# Designing a minibinder for a Branchiostoma C-type lectin

The target, C-type lectin domain family 3 member A homolog from Branchiostoma (possibly a single domain of it): MKLRETCYKIFYNMKTFYQAGAACRGSAQGGTLAMPRDSETNDFLRAKLNGVYRYFWFGLTYLHREGRSIWIDGTPLSPDKFNAYDLGKPDNQGDCVAYCTSTKIPMWGNGPCLWRAPYICQIIPGQG

The starting 86-residue minibinder: GEELIEYGPVYLLRFFDGILFVSVEGYSVMIPKSEEEEILEMAKKDPSKVKEYLEKSGYKGYKLDEEQKEVLKEVLKELREEQKKQ

Computed backbone of the complex, before any changes:
Amino acid sequence: MKLRETCYKIFYNMKTFYQAGAACRGSAQGGTLAMPRDSETNDFLRAKLNGVYRYFWFGLTYLHREGRSIWIDGTPLSPDKFNAYDLGKPDNQGDCVAYCTSTKIPMWGNGPCLWRAPYICQIIPGQG
Amino acid sequence: GEELIEYGPVYLLRFFDGILFVSVEGYSVMIPKSEEEEILEMAKKDPSKVKEYLEKSGYKGYKLDEEQKEVLKEVLKELREEQKKQ
């Protein structure tokens, strides 16, 4: 799957957030968990999700001490930037973020990082 | 390689460019990678103090239940095997 200059792939073999991160790095040079930073990318990815699976990991964390979200590349998710957190999220239930498909339109939810789920990888050729 | 670092009961996972996962005695937390050097030096010198340091610094980790501890053991085993192939 490709949107603009980024390639995405959904993997359905259930993995923890950490195993999913390692799998994305091993699937291709420069691979990482997907980081949907705008509404276009978010809509593109969530339209591809198979609703049989409840959760899909992507590359966002929630540092509950500071009450803020950080992408796995270290970039902060500022309060004035796009996010698609569901009502009441993020909370103190977990540090890892996934699409949740329990609603008709998948939204972001945080949960335990050792939970196993499908996951989304990305590769940005030429961005290093 | 260096994606899993172990000092006694302390495990550090460095998969991500900006986030460090730390686990110690069933306590797990993610912290900014900017704190990695301090955590590594503390773990190397006296790993028993890492959990106390993280708690005093205000990091609210997660206590792993028994199922999660078994999953973590599987993750660590896979990483050790992958590092041996490097």

The target site includes a helix bearing F17, Y18, Q19 and R25, strand residues T61, L63, R68 and I70, and loops carrying H64, R65, I72, D95, L114 and R116. All structures and binding outcomes here are predictions, untested by experiment. Each mutant changes binder residues in the baseline, the best design so far.

## G18L and Q68I

Q: Binder G18 shares a backbone hydrogen bond with target I72, and Q68 rests on target L114. Does the G18L/Q68I mutant hold on more tightly?

A: Seemingly not; its predicted grip loosens. No reliable pose emerges. The loop may need glycine's flexibility, though Q68I could also be responsible.

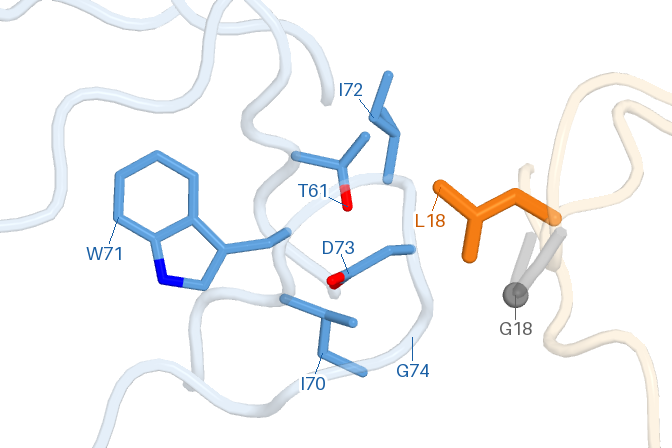
G18L overlaid on the baseline pose near target I70, W71 and I72, with the old side chain gray, the new orange and target residues blue. Dashes in these pictures mark polar contacts in a single prediction; the text counts only contacts that most of the models share.

## M30V and E74F

Q: Binder M30 contacts target Y18, T61 and C113, while E74 pairs with target R116. Will the target be bound less tightly after M30V and E74F?

A: No, about equally tightly in the prediction, so the baseline stays. V30 meets target L63 and D95 instead, and F74 only grazes target Q19. New salt bridges elsewhere may offset the losses.

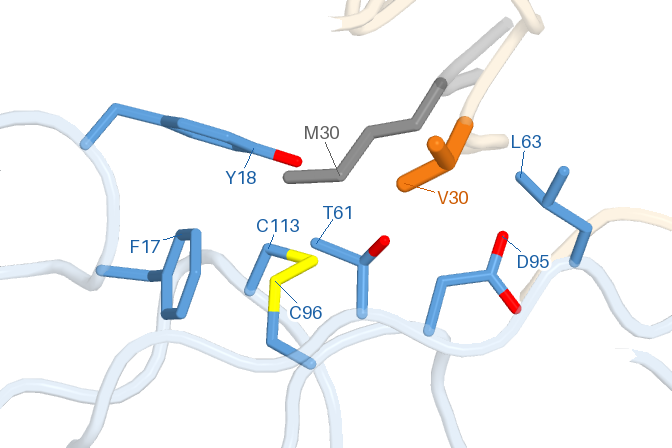
M30V with target Y18, T61, L63, D95 and C113.

## F15R and Y62N

Q: Binder F15 lies against target Y18 and A22, its backbone bonded to target R25; Y62 touches target D95. If F15R and Y62N were the only differences, would binding remain the same?

A: No, it is predicted to decrease. The complex has no dependable pose. Arginine may suit the Y18 surface poorly, especially near positive R25, but neither change is tested alone.

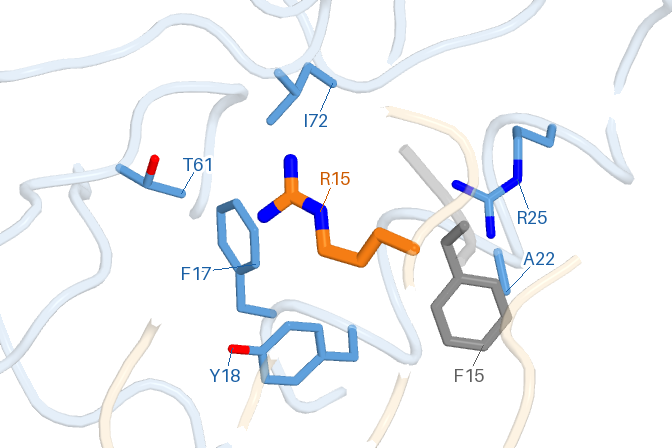
F15R with target Y18, A22 and R25.

## F16I and L64V

Q: Binder F16 nestles among target F17, G21, L33 and I72, and L64 touches target L114. Are F16I and L64V worth making?

A: Probably not; binding is predicted to fall. The pose becomes uncertain. Both replacements are hydrophobic but smaller, so they may leave gaps.

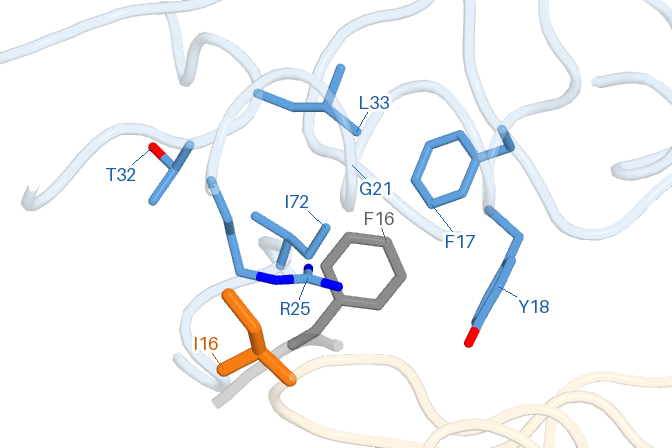
F16I with target F17, G21, L33 and I72.

## L13A and S57Q

Q: Binder L13 leans on target Y18, and S57 has a backbone hydrogen bond to target R65. Are L13A and S57Q bad news for binding?

A: No, good news: predicted binding rises greatly, and this mutant becomes the baseline. A13 makes no lasting contact, and Q57 keeps the backbone bond. Binder E35 gains salt bridges to target R65 and R68, and Y59 a hydrogen bond to R65, although binder E3 loses target R25. The binder may be settling differently; the credit cannot be divided between the changes.

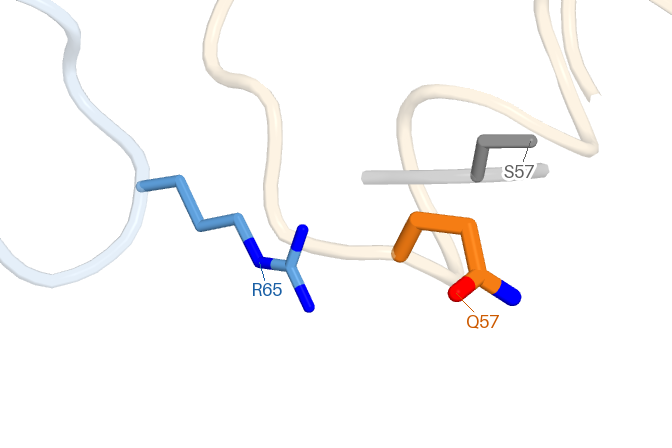
S57Q with target R65.

## E2Q

Q: In the baseline, binder E2 forms a salt bridge with target R25. True or false: E2Q strengthens binding.

A: True, predicted binding improves, and E2Q is carried forward. Q2 still lies against R25, while binder E82 gains a salt bridge to it and V75 reaches target Y18. A neutral residue here may free the arginine to pair with the binder's last helix.

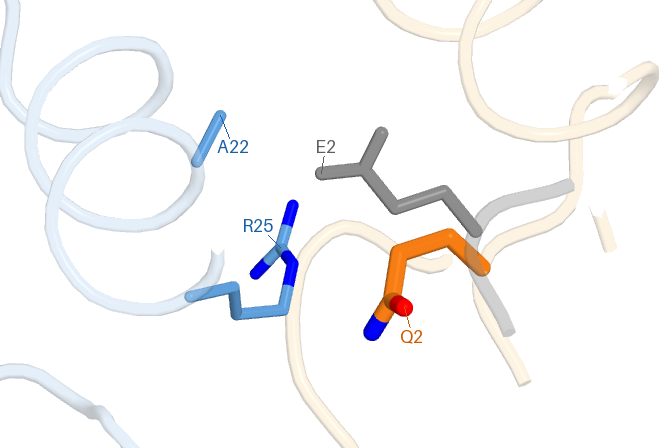
E2Q with target A22 and R25.

## F15Q and F21Y

Q: Binder F15 and F21 both press against target Y18. Does the F15Q/F21Y mutant hold on more tightly?

A: Seemingly not; its predicted grip loosens sharply. No trustworthy pose remains. Both changes add polarity around the target's ring, which probably prefers nonpolar neighbors.

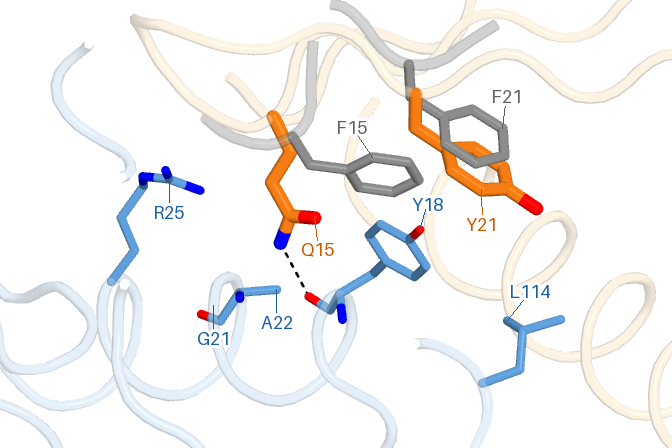
F15Q and F21Y with target Y18, A22 and R25.

## Y59L and E82W

Q: Binder Y59 hydrogen-bonds to target R65, and E82 pairs with target R25. Will the target be bound less tightly after Y59L and E82W?

A: Yes, far less tightly, as modelled. L59 and W82 merely brush those arginines, and binder E35 loses target R68. Removing polar partners from both arginines plausibly explains the drop.

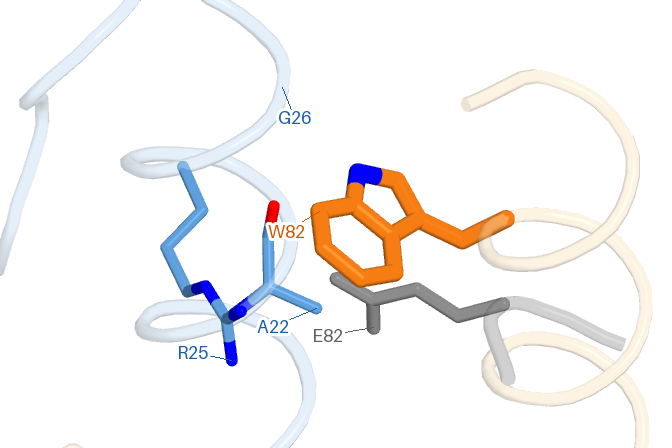
E82W with target A22, R25 and G26.

## D17G

Q: Binder D17 only skims target I72. If D17G were the only difference, would binding remain the same?

A: No, a large decrease is predicted. The pose is no longer well defined. Direct contacts do not explain this; aspartate may help shape the loop between binder F16 and G18.

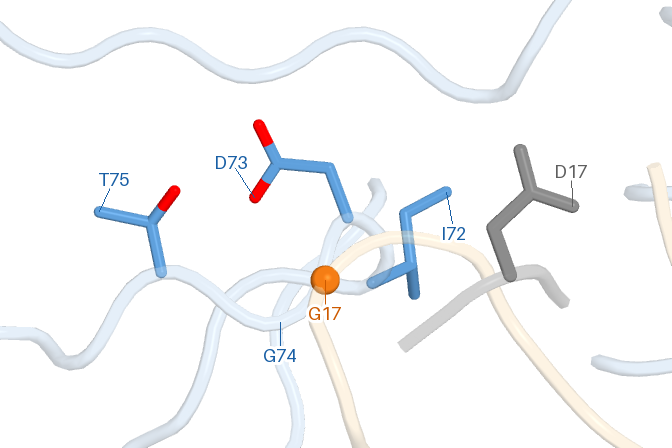
D17G overlaid on the baseline pose near target I72, D73 and G74.

## Q2R and V71D

Q: Binder Q2 touches target R25, and V71 sits against target L114 and R116. Are Q2R and V71D worth making?

A: Probably not; binding is predicted to fall steeply. D71 gains a salt bridge to R116 but gives up L114, as does binder L72. R2 puts positive charge beside R25. Repulsion and lost hydrophobic contact could each outweigh the new bridge.

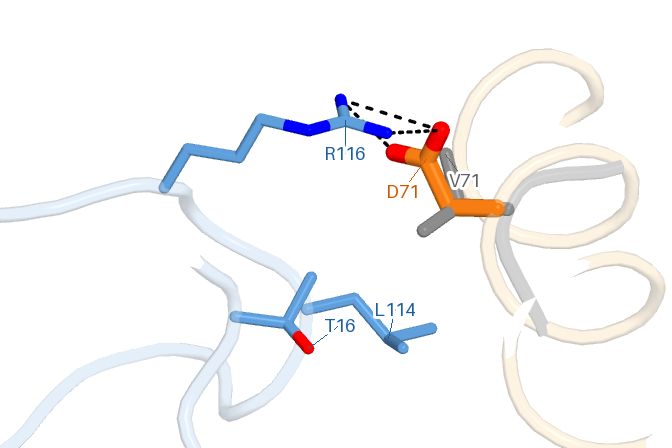
V71D with target T16, L114 and R116.

## F16E

Q: Binder F16 now contacts target F17, Y18, G21, L33 and I72. Is F16E bad news for binding?

A: Yes, predicted binding suffers badly. No credible pose is found. This lone change suggests that the largely hydrophobic pocket cannot accept a carboxylate in place of the ring.

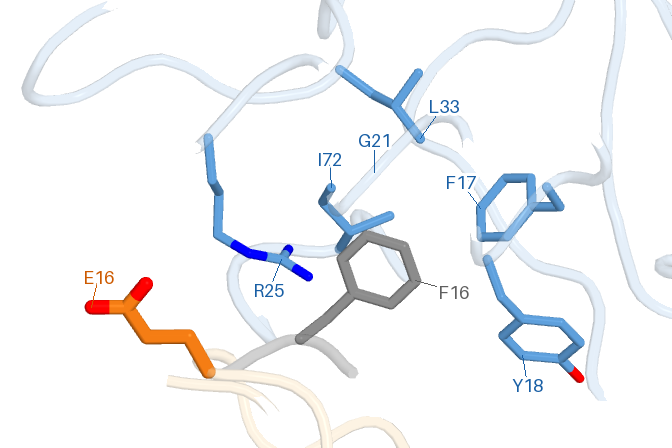
F16E with target F17, Y18, G21, L33 and I72.

## M30L and Y62H

Q: Binder M30 touches target T61 and D95. Y62 lies along target N92 to D95 and hydrogen-bonds to target H64, G94 and D95. True or false: M30L with Y62H strengthens binding.

A: True, computed binding improves, making this the new baseline. L30 adds target Y18 and L63, H62 keeps only D95, hydrogen bond included, and binder Q68 regains target L114. Leucine may fill its space better, but the gain belongs to the pair.

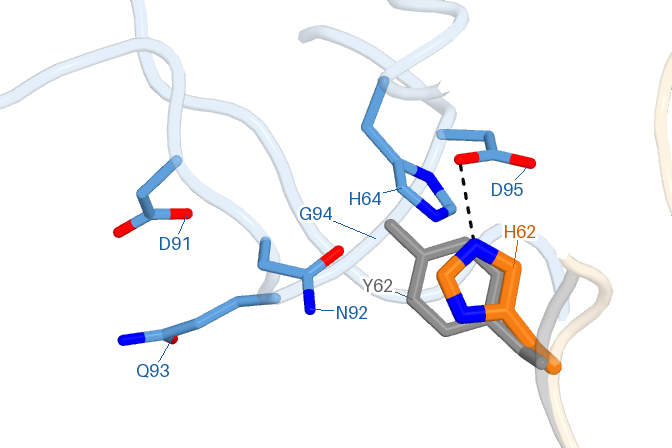
Y62H with target H64, N92, G94 and D95.

## P32L

Q: Binder P32, in a strand, rests on target L63. Does the P32L mutant hold on more tightly?

A: Seemingly not; its predicted grip is far weaker. L32 keeps L63 and adds target I70, but binder E35 loses its bridge to target R68. Proline's compact, rigid ring may help position E35.

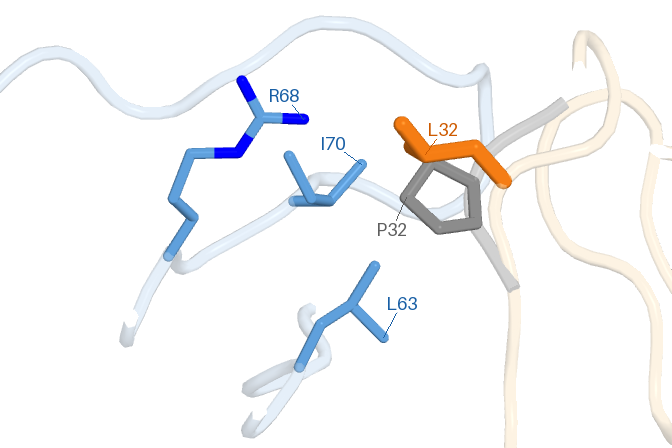
P32L with target L63, R68 and I70.

## L64A and L72D

Q: Binder L64 now just grazes target L114, while L72 sits against it. Will the target be bound less tightly after L64A and L72D?

A: Yes, much less tightly in the prediction. The binder finds no convincing placement. Charge beside L114 is a likely cause, though losing either leucine might also unsettle the binder's fold.

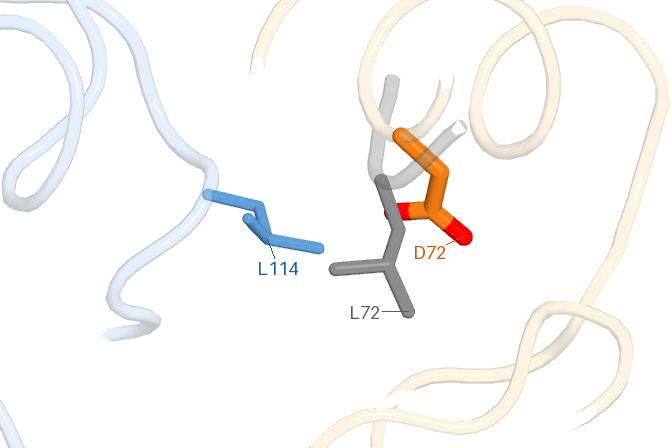
L72D with target L114.

## H62I

Q: Binder H62 hydrogen-bonds to target D95. If H62I were the only difference, would binding remain the same?

A: No, it is expected to decrease greatly. I62 touches target H64 and D95 but cannot make that bond, and binder E82 loses target R25. Tyrosine and histidine can both donate a hydrogen bond, which D95 appears to favor.

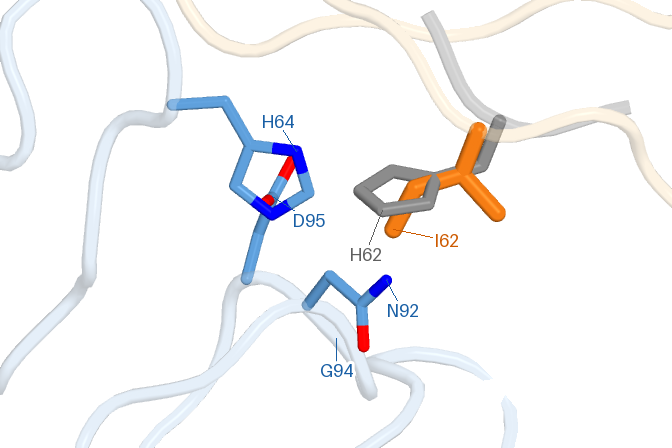
H62I with target H64, N92, G94 and D95.

## F16E and G58S

Q: Binder F16 fills the pocket by target F17, L33 and I72, and G58 scarcely meets target R65. Are F16E and G58S worth making together?

A: Probably not; a large fall in binding is predicted. Again no reliable pose appears. F16E alone did the same on the previous baseline, so this says little about G58S.

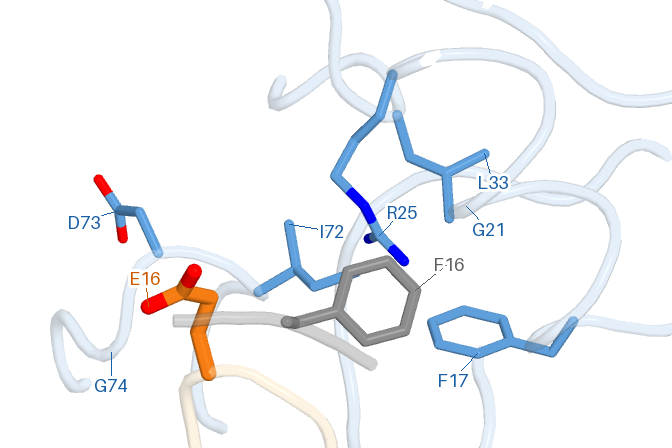
F16E with target F17, G21, L33 and I72.

## I19M

Q: Binder I19, in a strand, contacts target I70. Is I19M bad news for binding?

A: Yes, modelled binding suffers heavily. M19 keeps I70 and adds target T61 and I72, but binder L30 loses target D95 and K60 loses target H64. The longer side chain may nudge the sheet out of place.

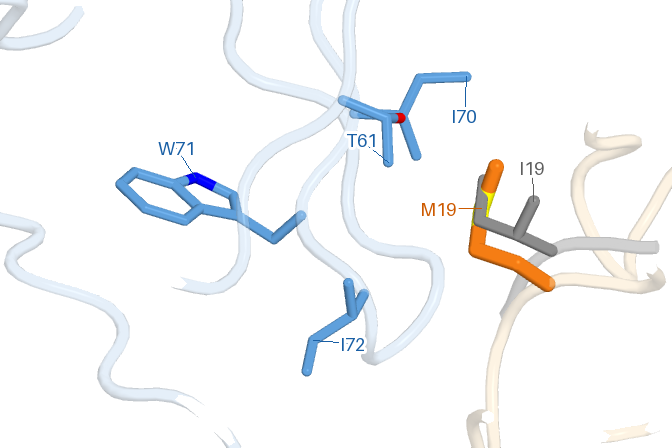
I19M with target T61, I70 and I72.

## I19L and E82D

Q: Binder I19 touches target I70, and E82 bridges to target R25. True or false: I19L with E82D strengthens binding.

A: False; predicted binding gets much weaker. L19 trades I70 for target T61 and I72, and binder L30 loses target Y18 and D95. D82 makes no stable contact, perhaps being too short. Like methionine, leucine lacks isoleucine's strand-favoring beta branch, though either change could be responsible.

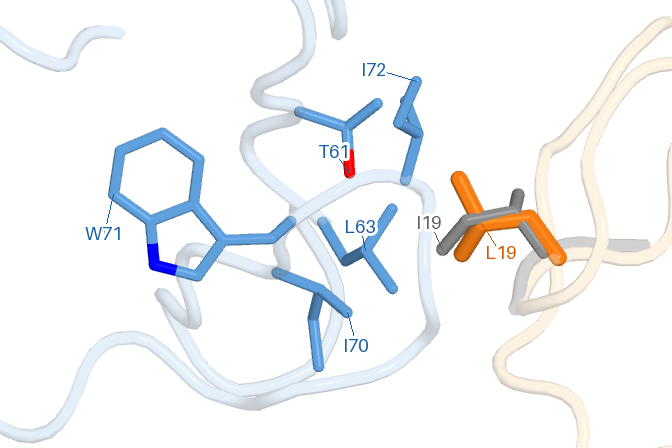
I19L with target T61, L63, I70 and I72.

## Q2W and F15E

Q: Binder Q2 now hydrogen-bonds to target R25, and F15 lies on target Y18. Does the Q2W/F15E mutant hold on more tightly?

A: Seemingly not; its predicted grip loosens greatly, leaving the baseline unchanged. The pose is unresolved. Every polar replacement for F15 accompanies a predicted loss, though always alongside another change.

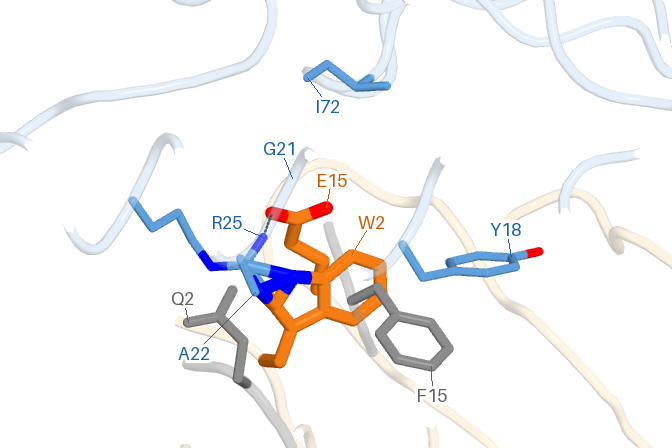
Q2W and F15E with target Y18, A22 and R25.

## The resulting design

The best design carries E2Q, L13A, M30L, S57Q and Y62H, and its predicted interface is confident and far better than the start's.

Its sequence: GQELIEYGPVYLARFFDGILFVSVEGYSVLIPKSEEEEILEMAKKDPSKVKEYLEKQGYKGHKLDEEQKEVLKEVLKELREEQKKQ

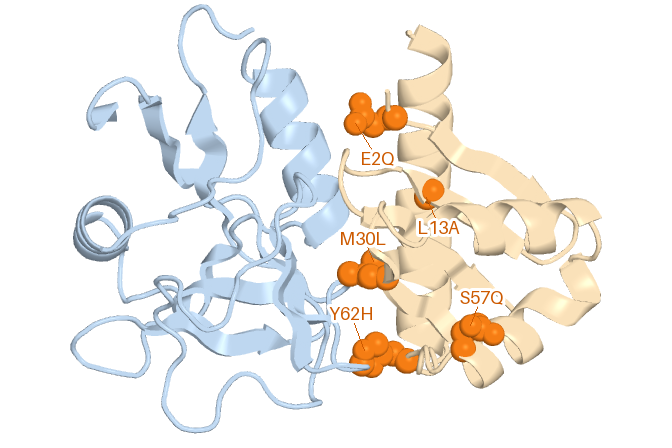
The whole final complex, target pale blue and binder pale orange, with side chains that differ from the start as orange spheres.

## What this target wants

The predictions favor a hydrophobic center: binder F16 in the pocket by target F17, L33 and I72, with F15, F21 and L30 around target Y18, and V71 and L72 on target L114. Shape appears to matter too, favoring D17 and G18 in the loop, isoleucine at 19 and proline at 32.

At the edges, they favor polar partners: neutral Q2 and full-length E82 for target R25, E35 for target R68, and a hydrogen-bond donor such as H62 for target D95. Binder A13 and Q57 are best kept together.

They disfavor charge in the hydrophobic patches, positive charge beside target R25, and swaps at binder 19 or 32 that add local contacts at the expense of others. Preferences drawn only from paired changes are the least certain.